A minibinder for an Acetobacteraceae lipocalin-like protein

The starting design was a 73-residue minibinder that laid four strands and a loop against a largely β-stranded face of its target, a lipocalin-like domain-containing protein from Acetobacteraceae. Nothing here was measured experimentally; the structures and binding effects are all computational predictions.

Target sequence: MMSEAFNGVWVIENASSSWSDGNFPPDMRLKLWLTFRDGRLVYHSENDTDKSQPVRTLDYDTPLTGEVSPLRGSTRFDSVRVRQISEREFEILEMLGDDVIVAAYWRFSDDAKNLWRWGVGKSPEGRSRSYEELFIRQD

Starting binder sequence: VTPEEYQGYFDLVLKRAKEEMPDYDVEIHRQIVTKYEVLAAVLRRLKGSTEPPKKFSVIYNLATKDFEFIFVG

The predicted pose of the binder on its target:
């Protein structure tokens, strides 16, 4: 499966990432564990940016067809939809009830070493925010 | 949303973006229609430029009919 080429641990690259509201944490610590298998994405992330708090995690296991699946680890989102758009491109909707809170587009590089994530949605404070984030595959 | 409604929102967002940025070539890269909003990733490039286009986001609120243009970087 071509998507299985993207399996691995992905670490945010802070110098190439930003949020439109200027609140991108200066020492962002975010890792994604991605496992594409059998037409599904198994996703785990850990955000350890605020060392004074427990690591924030997010987990889901969802078909790549855009079907809704439960999302665990957040009060902002209760479910997710992931749709594969092309060989290297995915649409991700993080939802609370019927409301799409964050809509994201993922694009993996040809060599499977970079993941570019663009997104738009609501901040925890409820303000509209756009973000562009680069993740680098960790060996 | 029906395919006709989806295309109607696509055309609306594109028209508004072109009106807002008349000196740019503008193209919708992705559009998502939710219950409350149309969310679009839009590419823009100055007319005549050979530079890669830059991304921005458009949010169209279905209840208020307001557009918001959000630029990153």
């Amino acid at each position: 499966m071509m998507s299985e080429a993207f399996n691995g641990v992905w670490v945010i690259e802070n110098a190439s990432s930003s949020w439109s509201d200027g609140n991108f944490p200066p020492d962002m610590r975010l890792k994604l564990w991605l496992t594409f298998r059998d037409g599904r994405l198994v996703y785990h992330s850990e955000n350890d940016t605020d060392k004074s708090q427990p690591v924030r995690t997010l987990d889901y296991d969802t078909p790549l067809t855009g079907e809704v699946s439960p999302l665990r680890g957040s009060t902002r989102f209760d479910s997710v939809r992931v749709r594969q758009i092309s060989e290297r491109e995915f649409e991700i909707l993080e939802m609370l009830g019927d409301d799409v809170i964050v809509a994201a587009y993922w694009r993996f590089s040809d060599d499977a070493k970079n993941l570019w994530r663009w997104g738009v949605g609501k901040s925890p404070e409820g303000r509209s925010r756009s973000y562009e984030e680069l993740f680098i595959r960790q060996d | 949303v029906t395919p006709e409604e989806y295309q109607g929102y696509f055309d609306l967002v594109l028209k508004r973006a072109k009106e807002e940025m008349p000196d740019y070539d503008v193209e919708i890269h992705r559009q998502i229609v939710t219950k409350y909003e149309v969310l679009a990733a839009v590419l823009r490039r100055l007319k005549g430029s050979t530079e890669p286009p830059k991304k921005f986001s458009v949010i169209y609120n279905l209840a208020t009919k307001d557009f918001e243009f959000i630029f990153v970087g």

On the binder's first strand, Arg30 formed a salt bridge with target Glu89, and Ile32 lay against target Glu91. The following loop met target Asp98, Asp99 and Val100. The second and third strands covered target Trp118 and Val120 through binder Leu39, Ala41, Ser57 and Ile59, while Glu68, Ile70 and Val72 on the fourth ran along target Ser128, Ser130 and Glu132. Each mutant was compared with the parent sequence, meaning the best design up to that point.

A41F, on the second strand, was computed to be strongly favorable. Alanine had touched only target Trp118, whereas the phenyl ring also reached Ala103, Tyr105, Gly119 and Val120, and binder His29, Leu43 and Lys55 gained contact with that tryptophan. The ring probably filled a hydrophobic space that a methyl group had left open. This mutant became the parent sequence.

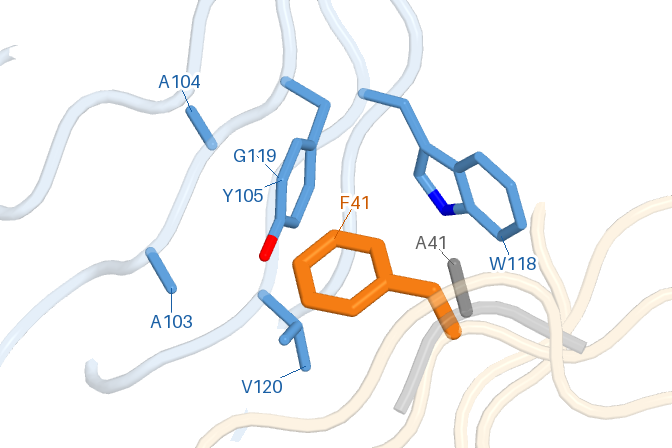
A41F is shown with the old side chain in gray, the new one in orange and target residues, including Tyr105, Trp118 and Val120, in blue. Dashes in these pictures mark polar contacts in a single prediction; only those that persist from model to model count as bonds in the text.

R30Y/V72L outperformed the parent sequence in silico. Binder Tyr30 exchanged the arginine's salt bridge for hydrogen bonds to target Arg83 and Glu91, resting against Ile85 and Tyr105. On the fourth strand, the longer Leu72 gave up target Ser18 but reached Trp118. Either change could have supplied the gain, and both were carried forward.

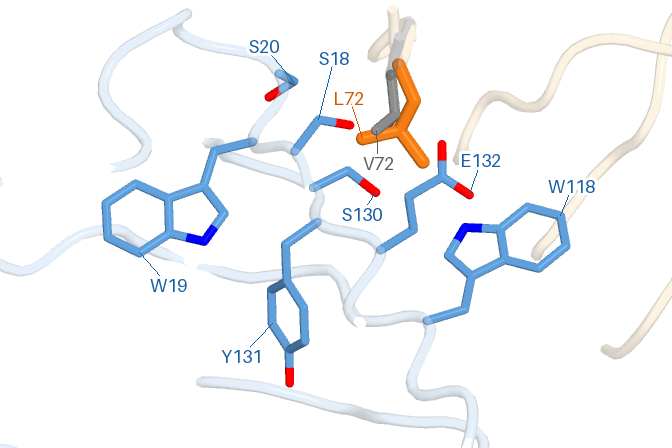
V72L is shown with target Ser20, Trp118, Ser130, Tyr131 and Glu132.

L72F was predicted to be tolerated, with essentially no effect. The ring kept most of the leucine's contacts, including target Ser20 and Tyr131, but lost Trp118. Extra bulk apparently offered no net benefit, and leucine stayed.

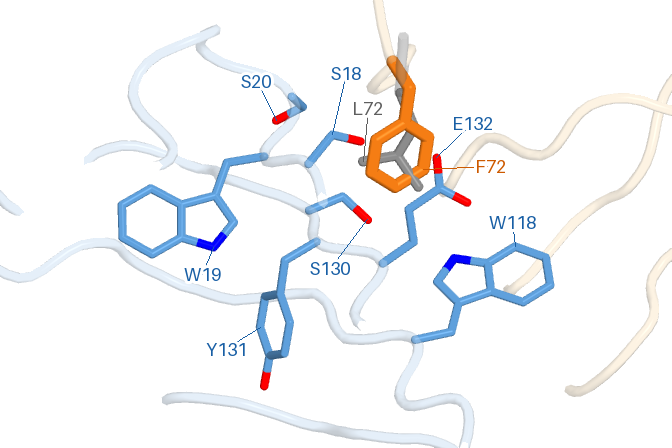
L72F is shown with target Ser20, Trp118, Tyr131 and Glu132.

The calculation strongly disfavored Y36H/F41T. In the parent sequence, loop residue Tyr36 lay against target Asp98 and Asp99, and Phe41 occupied the hydrophobic center. The mutant could not be placed reliably, so its contacts are unknown. Losing the phenyl ring is a plausible cause, although the loop change may have contributed.

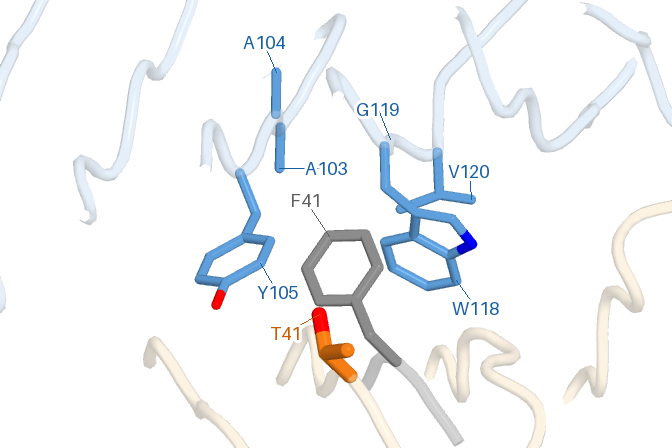
F41T is shown with target Tyr105, Trp118 and Val120.

I70W, on the fourth strand, was predicted to be severely damaging. Isoleucine had followed target Ser128, Arg129 and Ser130. The indole left Ser130 for Ser20, and binder Glu68 lost its hydrogen bond to target Ser128, suggesting that the ring was too bulky to lie neatly along this strand.

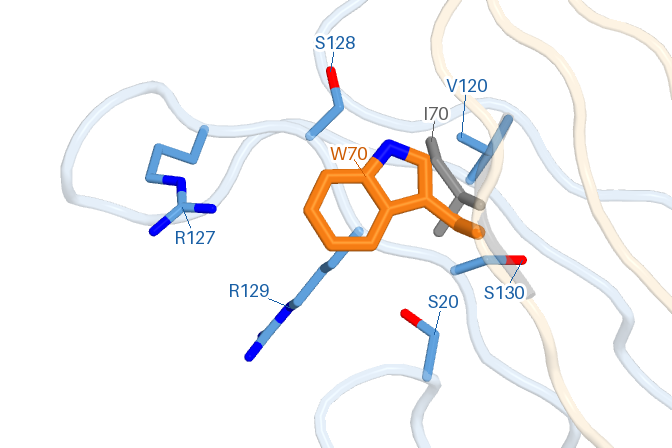
I70W is shown with target Ser20, Ser128, Arg129 and Ser130.

T34M/K55M underperformed by a wide margin in silico. In the binder's loop, Met34 kept target Val100 and added Ala103, but neighboring Tyr36 lost both target aspartates. On the third strand, Met55 still touched target Trp118 but could not replace the lysine's salt bridge to Glu132. The cost may have come from the missing charge, the disturbed loop or both.

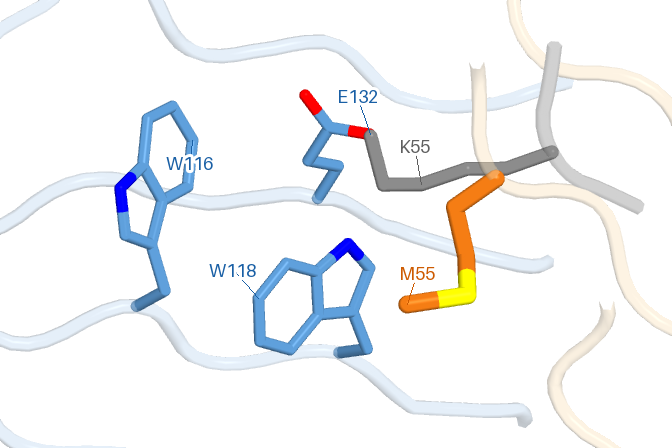
K55M is shown with target Trp116, Trp118 and Glu132.

F41M was computed to be highly unfavorable. Methionine contacted target Trp116 and Trp118, abandoning Tyr105, Gly119 and Val120, and binder His29 and Leu43 came away from target Trp118. Hydrophobicity alone seemed insufficient, as the flexible chain did not cover the same surface as the flat ring.

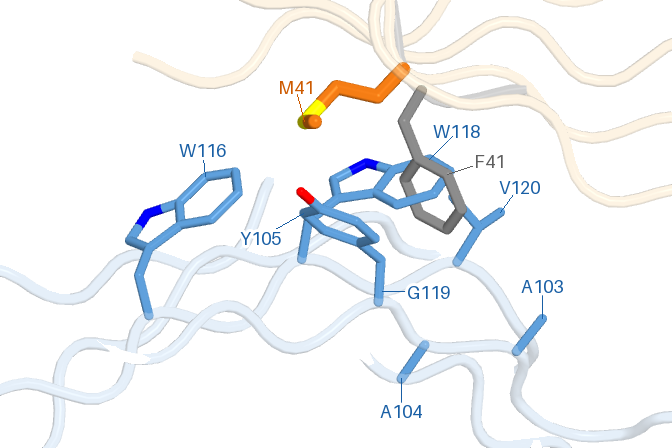
F41M is shown with target Tyr105, Trp116, Trp118 and Val120.

L39I/F41Q was heavily disfavored by the calculation. Binder Ile39 met target Val120 just as leucine had, while Gln41 retained only Trp118 of the ring's target partners. A polar amide in a nonpolar site is the likelier explanation, though the two changes were not separated.

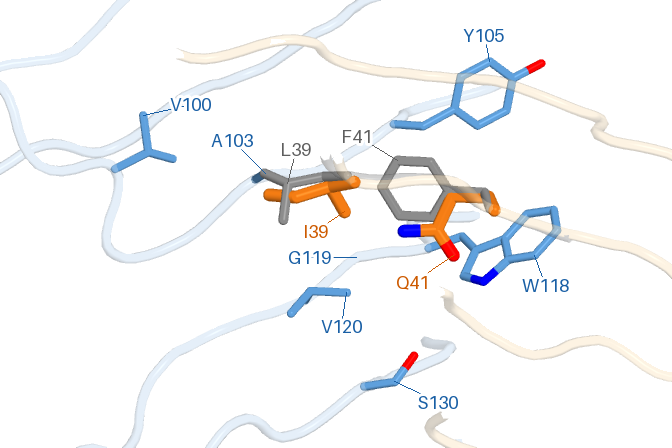
L39I/F41Q is shown with target Ala103, Tyr105, Trp118 and Val120.

For Y30E, the predicted damage was large. The tyrosine's hydrogen bonds and packing disappeared, and the new carboxylate sat close to target Glu91. Binder Glu37 also came near target Asp99. Repulsion between like charges probably compounded the loss of the ring.

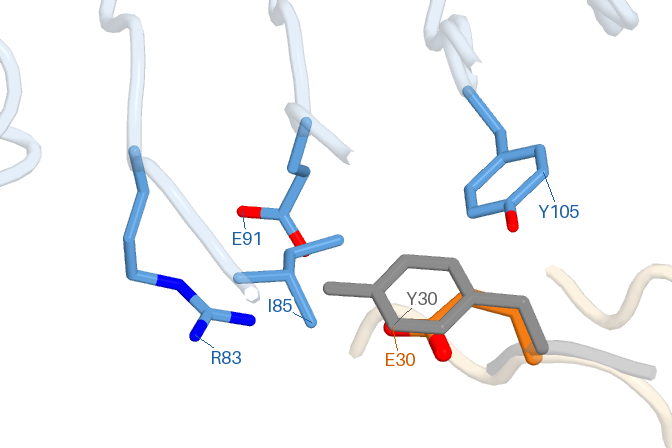
Y30E is shown with target Arg83, Ile85, Glu91 and Tyr105.

K55Y/I59V, both on the third strand, greatly underperformed the parent sequence in silico. Binder Tyr55 stayed against target Trp118 but lacked the salt bridge to Glu132, and the shorter Val59 only grazed target Val120. Either loss could have mattered, and a new salt bridge between binder Glu37 and target Arg127 did not rescue the mutant.

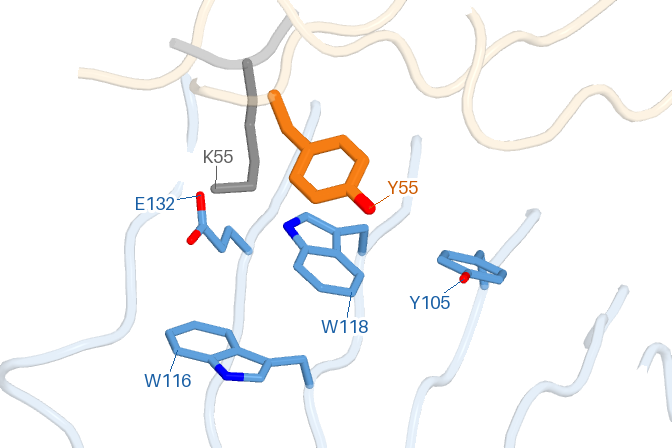
K55Y is shown with target Tyr105, Trp116, Trp118 and Glu132.

S57Y/I59K was computed to be very unfavorable. The binder's small Ser57 had hydrogen-bonded to target Trp118 and Ser130, and tyrosine replaced those bonds with packing alone. Binder Lys59 kept target Val120 and added a hydrogen bond to Ser128. Because binder Leu43 and Leu72 both lost target Trp118, the larger ring may have held the surfaces apart, but the added charge could also be responsible.

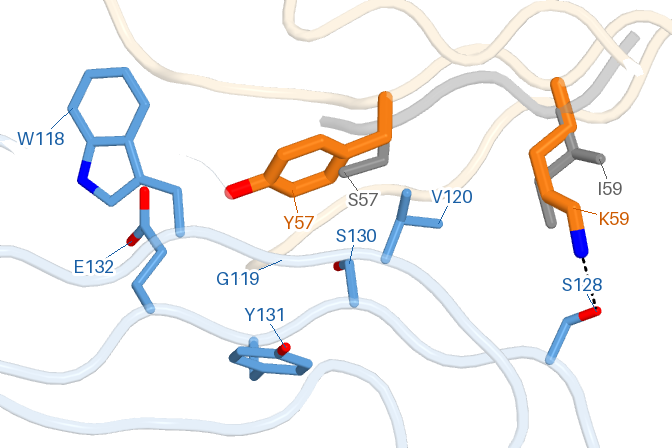
S57Y/I59K is shown with target Trp118, Val120, Ser128 and Ser130.

F41Y was disfavored by the calculation. Tyrosine kept target Trp118 but turned toward Trp116 and hydrogen-bonded to Glu132, leaving Tyr105, Gly119 and Val120. The hydroxyl's need for a polar partner may have drawn the ring out of its seat. The penalty was milder than for methionine, consistent with some value in keeping an aromatic ring.

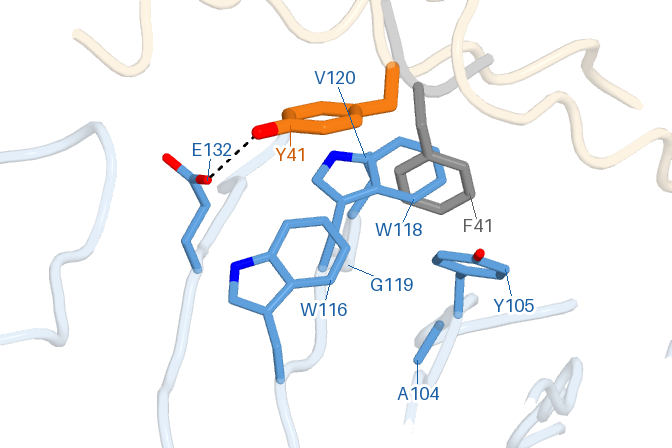
F41Y is shown with target Tyr105, Trp116, Trp118 and Glu132.

The charge reversal E68R was predicted to be highly damaging. Arginine hydrogen-bonded to target Ser128 as glutamate had, so the local contacts do not explain the result. Farther away, binder Phe41 lost target Tyr105, and binder Ser57 and Leu72 lost interactions with target Trp118.

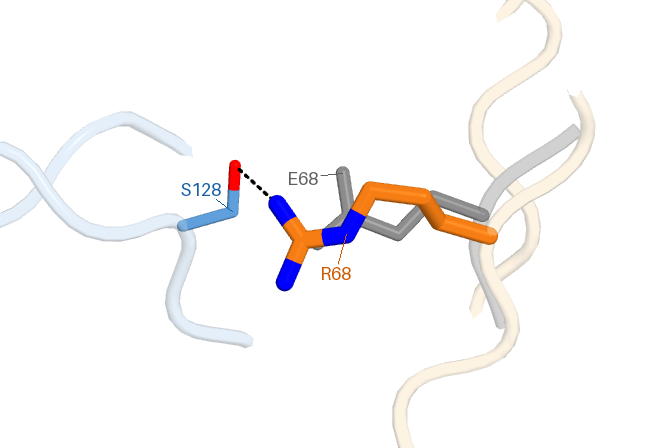
E68R is shown with target Ser128.

F56V/I70L was predicted to be advantageous. Position 56, on the binder's third strand, scarcely reached target Trp118 with either side chain, and Leu70 kept the isoleucine's contacts with target Ser128 through Ser130. Nearby, the backbone of binder Gly73 gained a hydrogen bond to target Glu132, and binder Leu72 traded target Trp118 for Trp19. The end of the chain may have settled more comfortably, though neither change can be credited alone. Both entered the parent sequence.

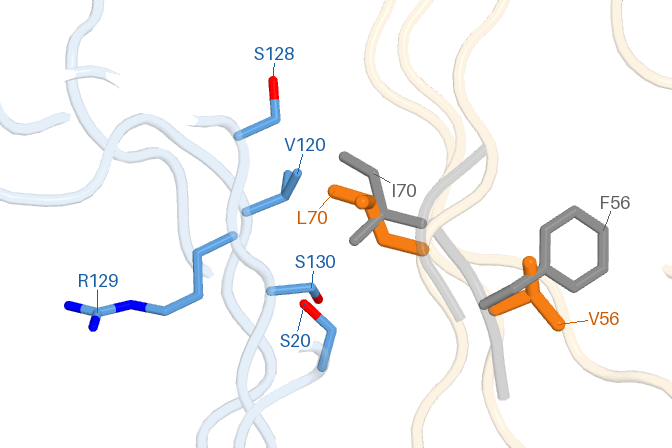
F56V/I70L is shown with target Ser128, Arg129 and Ser130.

In silico, F41N/G73R underperformed severely. The short, polar Asn41 touched only target Trp118, and binder His29 lost its hydrogen bond to target Tyr105. At the binder's C-terminus, Arg73 merely brushed target Ser18 and Trp19, without the glycine's backbone bond to Glu132. Both center and edge lost interactions, so the cost may have been shared.

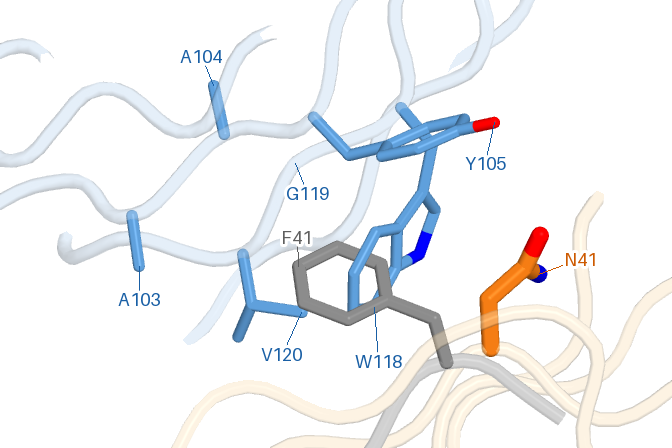
F41N is shown with target Tyr105, Trp118, Gly119 and Val120.

Y30I/I32H, on the first strand, was strongly disfavored by the calculation. No dependable binding arrangement emerged, leaving the explanation tentative. Isoleucine cannot make the tyrosine's hydrogen bonds to target Arg83 and Glu91, and histidine put a polar ring where binder Ile32 had rested against target Glu91 and Leu93.

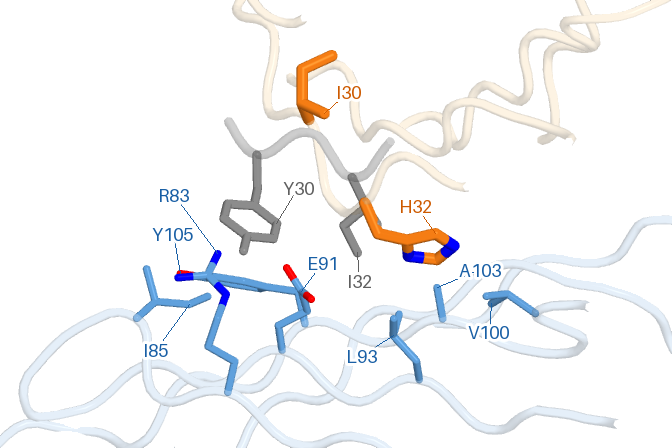
Y30I/I32H is overlaid on the pose of the parent sequence, with target Arg83, Glu91, Leu93 and Tyr105.

F41L/I59Q was computed to be strongly unfavorable. Binder Leu41 held target Tyr105 and Trp118 but lost Gly119 and Val120, while Gln59 made only glancing contact with that valine, which isoleucine had covered. The binder also shifted on the target, perhaps because both changes loosened the same patch.

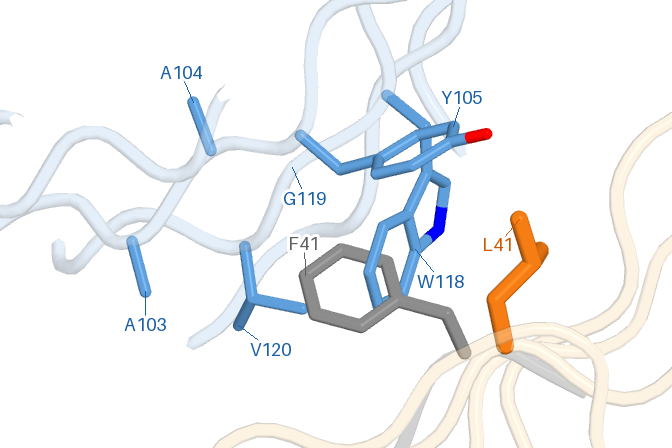
F41L is shown with target Tyr105, Trp118, Gly119 and Val120.

The best design overall carried R30Y/A41F/F56V/I70L/V72L. It far outperformed the starting design in silico, and its interface was predicted with confidence.

Final binder sequence: VTPEEYQGYFDLVLKRAKEEMPDYDVEIHYQIVTKYEVLAFVLRRLKGSTEPPKKVSVIYNLATKDFEFLFLG

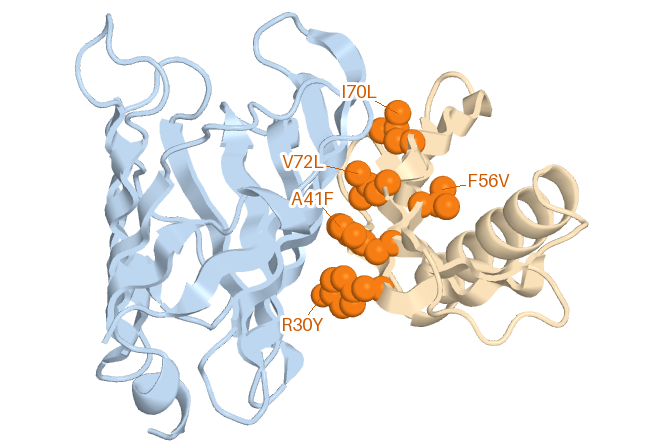
The whole final complex is shown with the target in pale blue, the binder in pale orange and the side chains that differ from the start as orange spheres.

Against this target, the predictions favor above all a phenylalanine at binder position 41, spanning target Tyr105, Trp118, Gly119 and Val120. Methionine and tyrosine were each inferior, as was every double mutant that removed it. To one side, they favor binder Tyr30, which combines ring packing with hydrogen bonds to target Arg83 and Glu91. To the other, they favor medium-sized aliphatic residues at binder positions 70 and 72, with phenylalanine tolerated at 72. Paired changes suggest, less firmly, keeping binder Lys55 for its salt bridge to target Glu132, a small hydrogen-bonding Ser57, and isoleucines at 32 and 59. On the binder, the predictions argue against an acid at 30, tryptophan at 70, arginine in place of Glu68, and small, flexible or polar side chains at 41.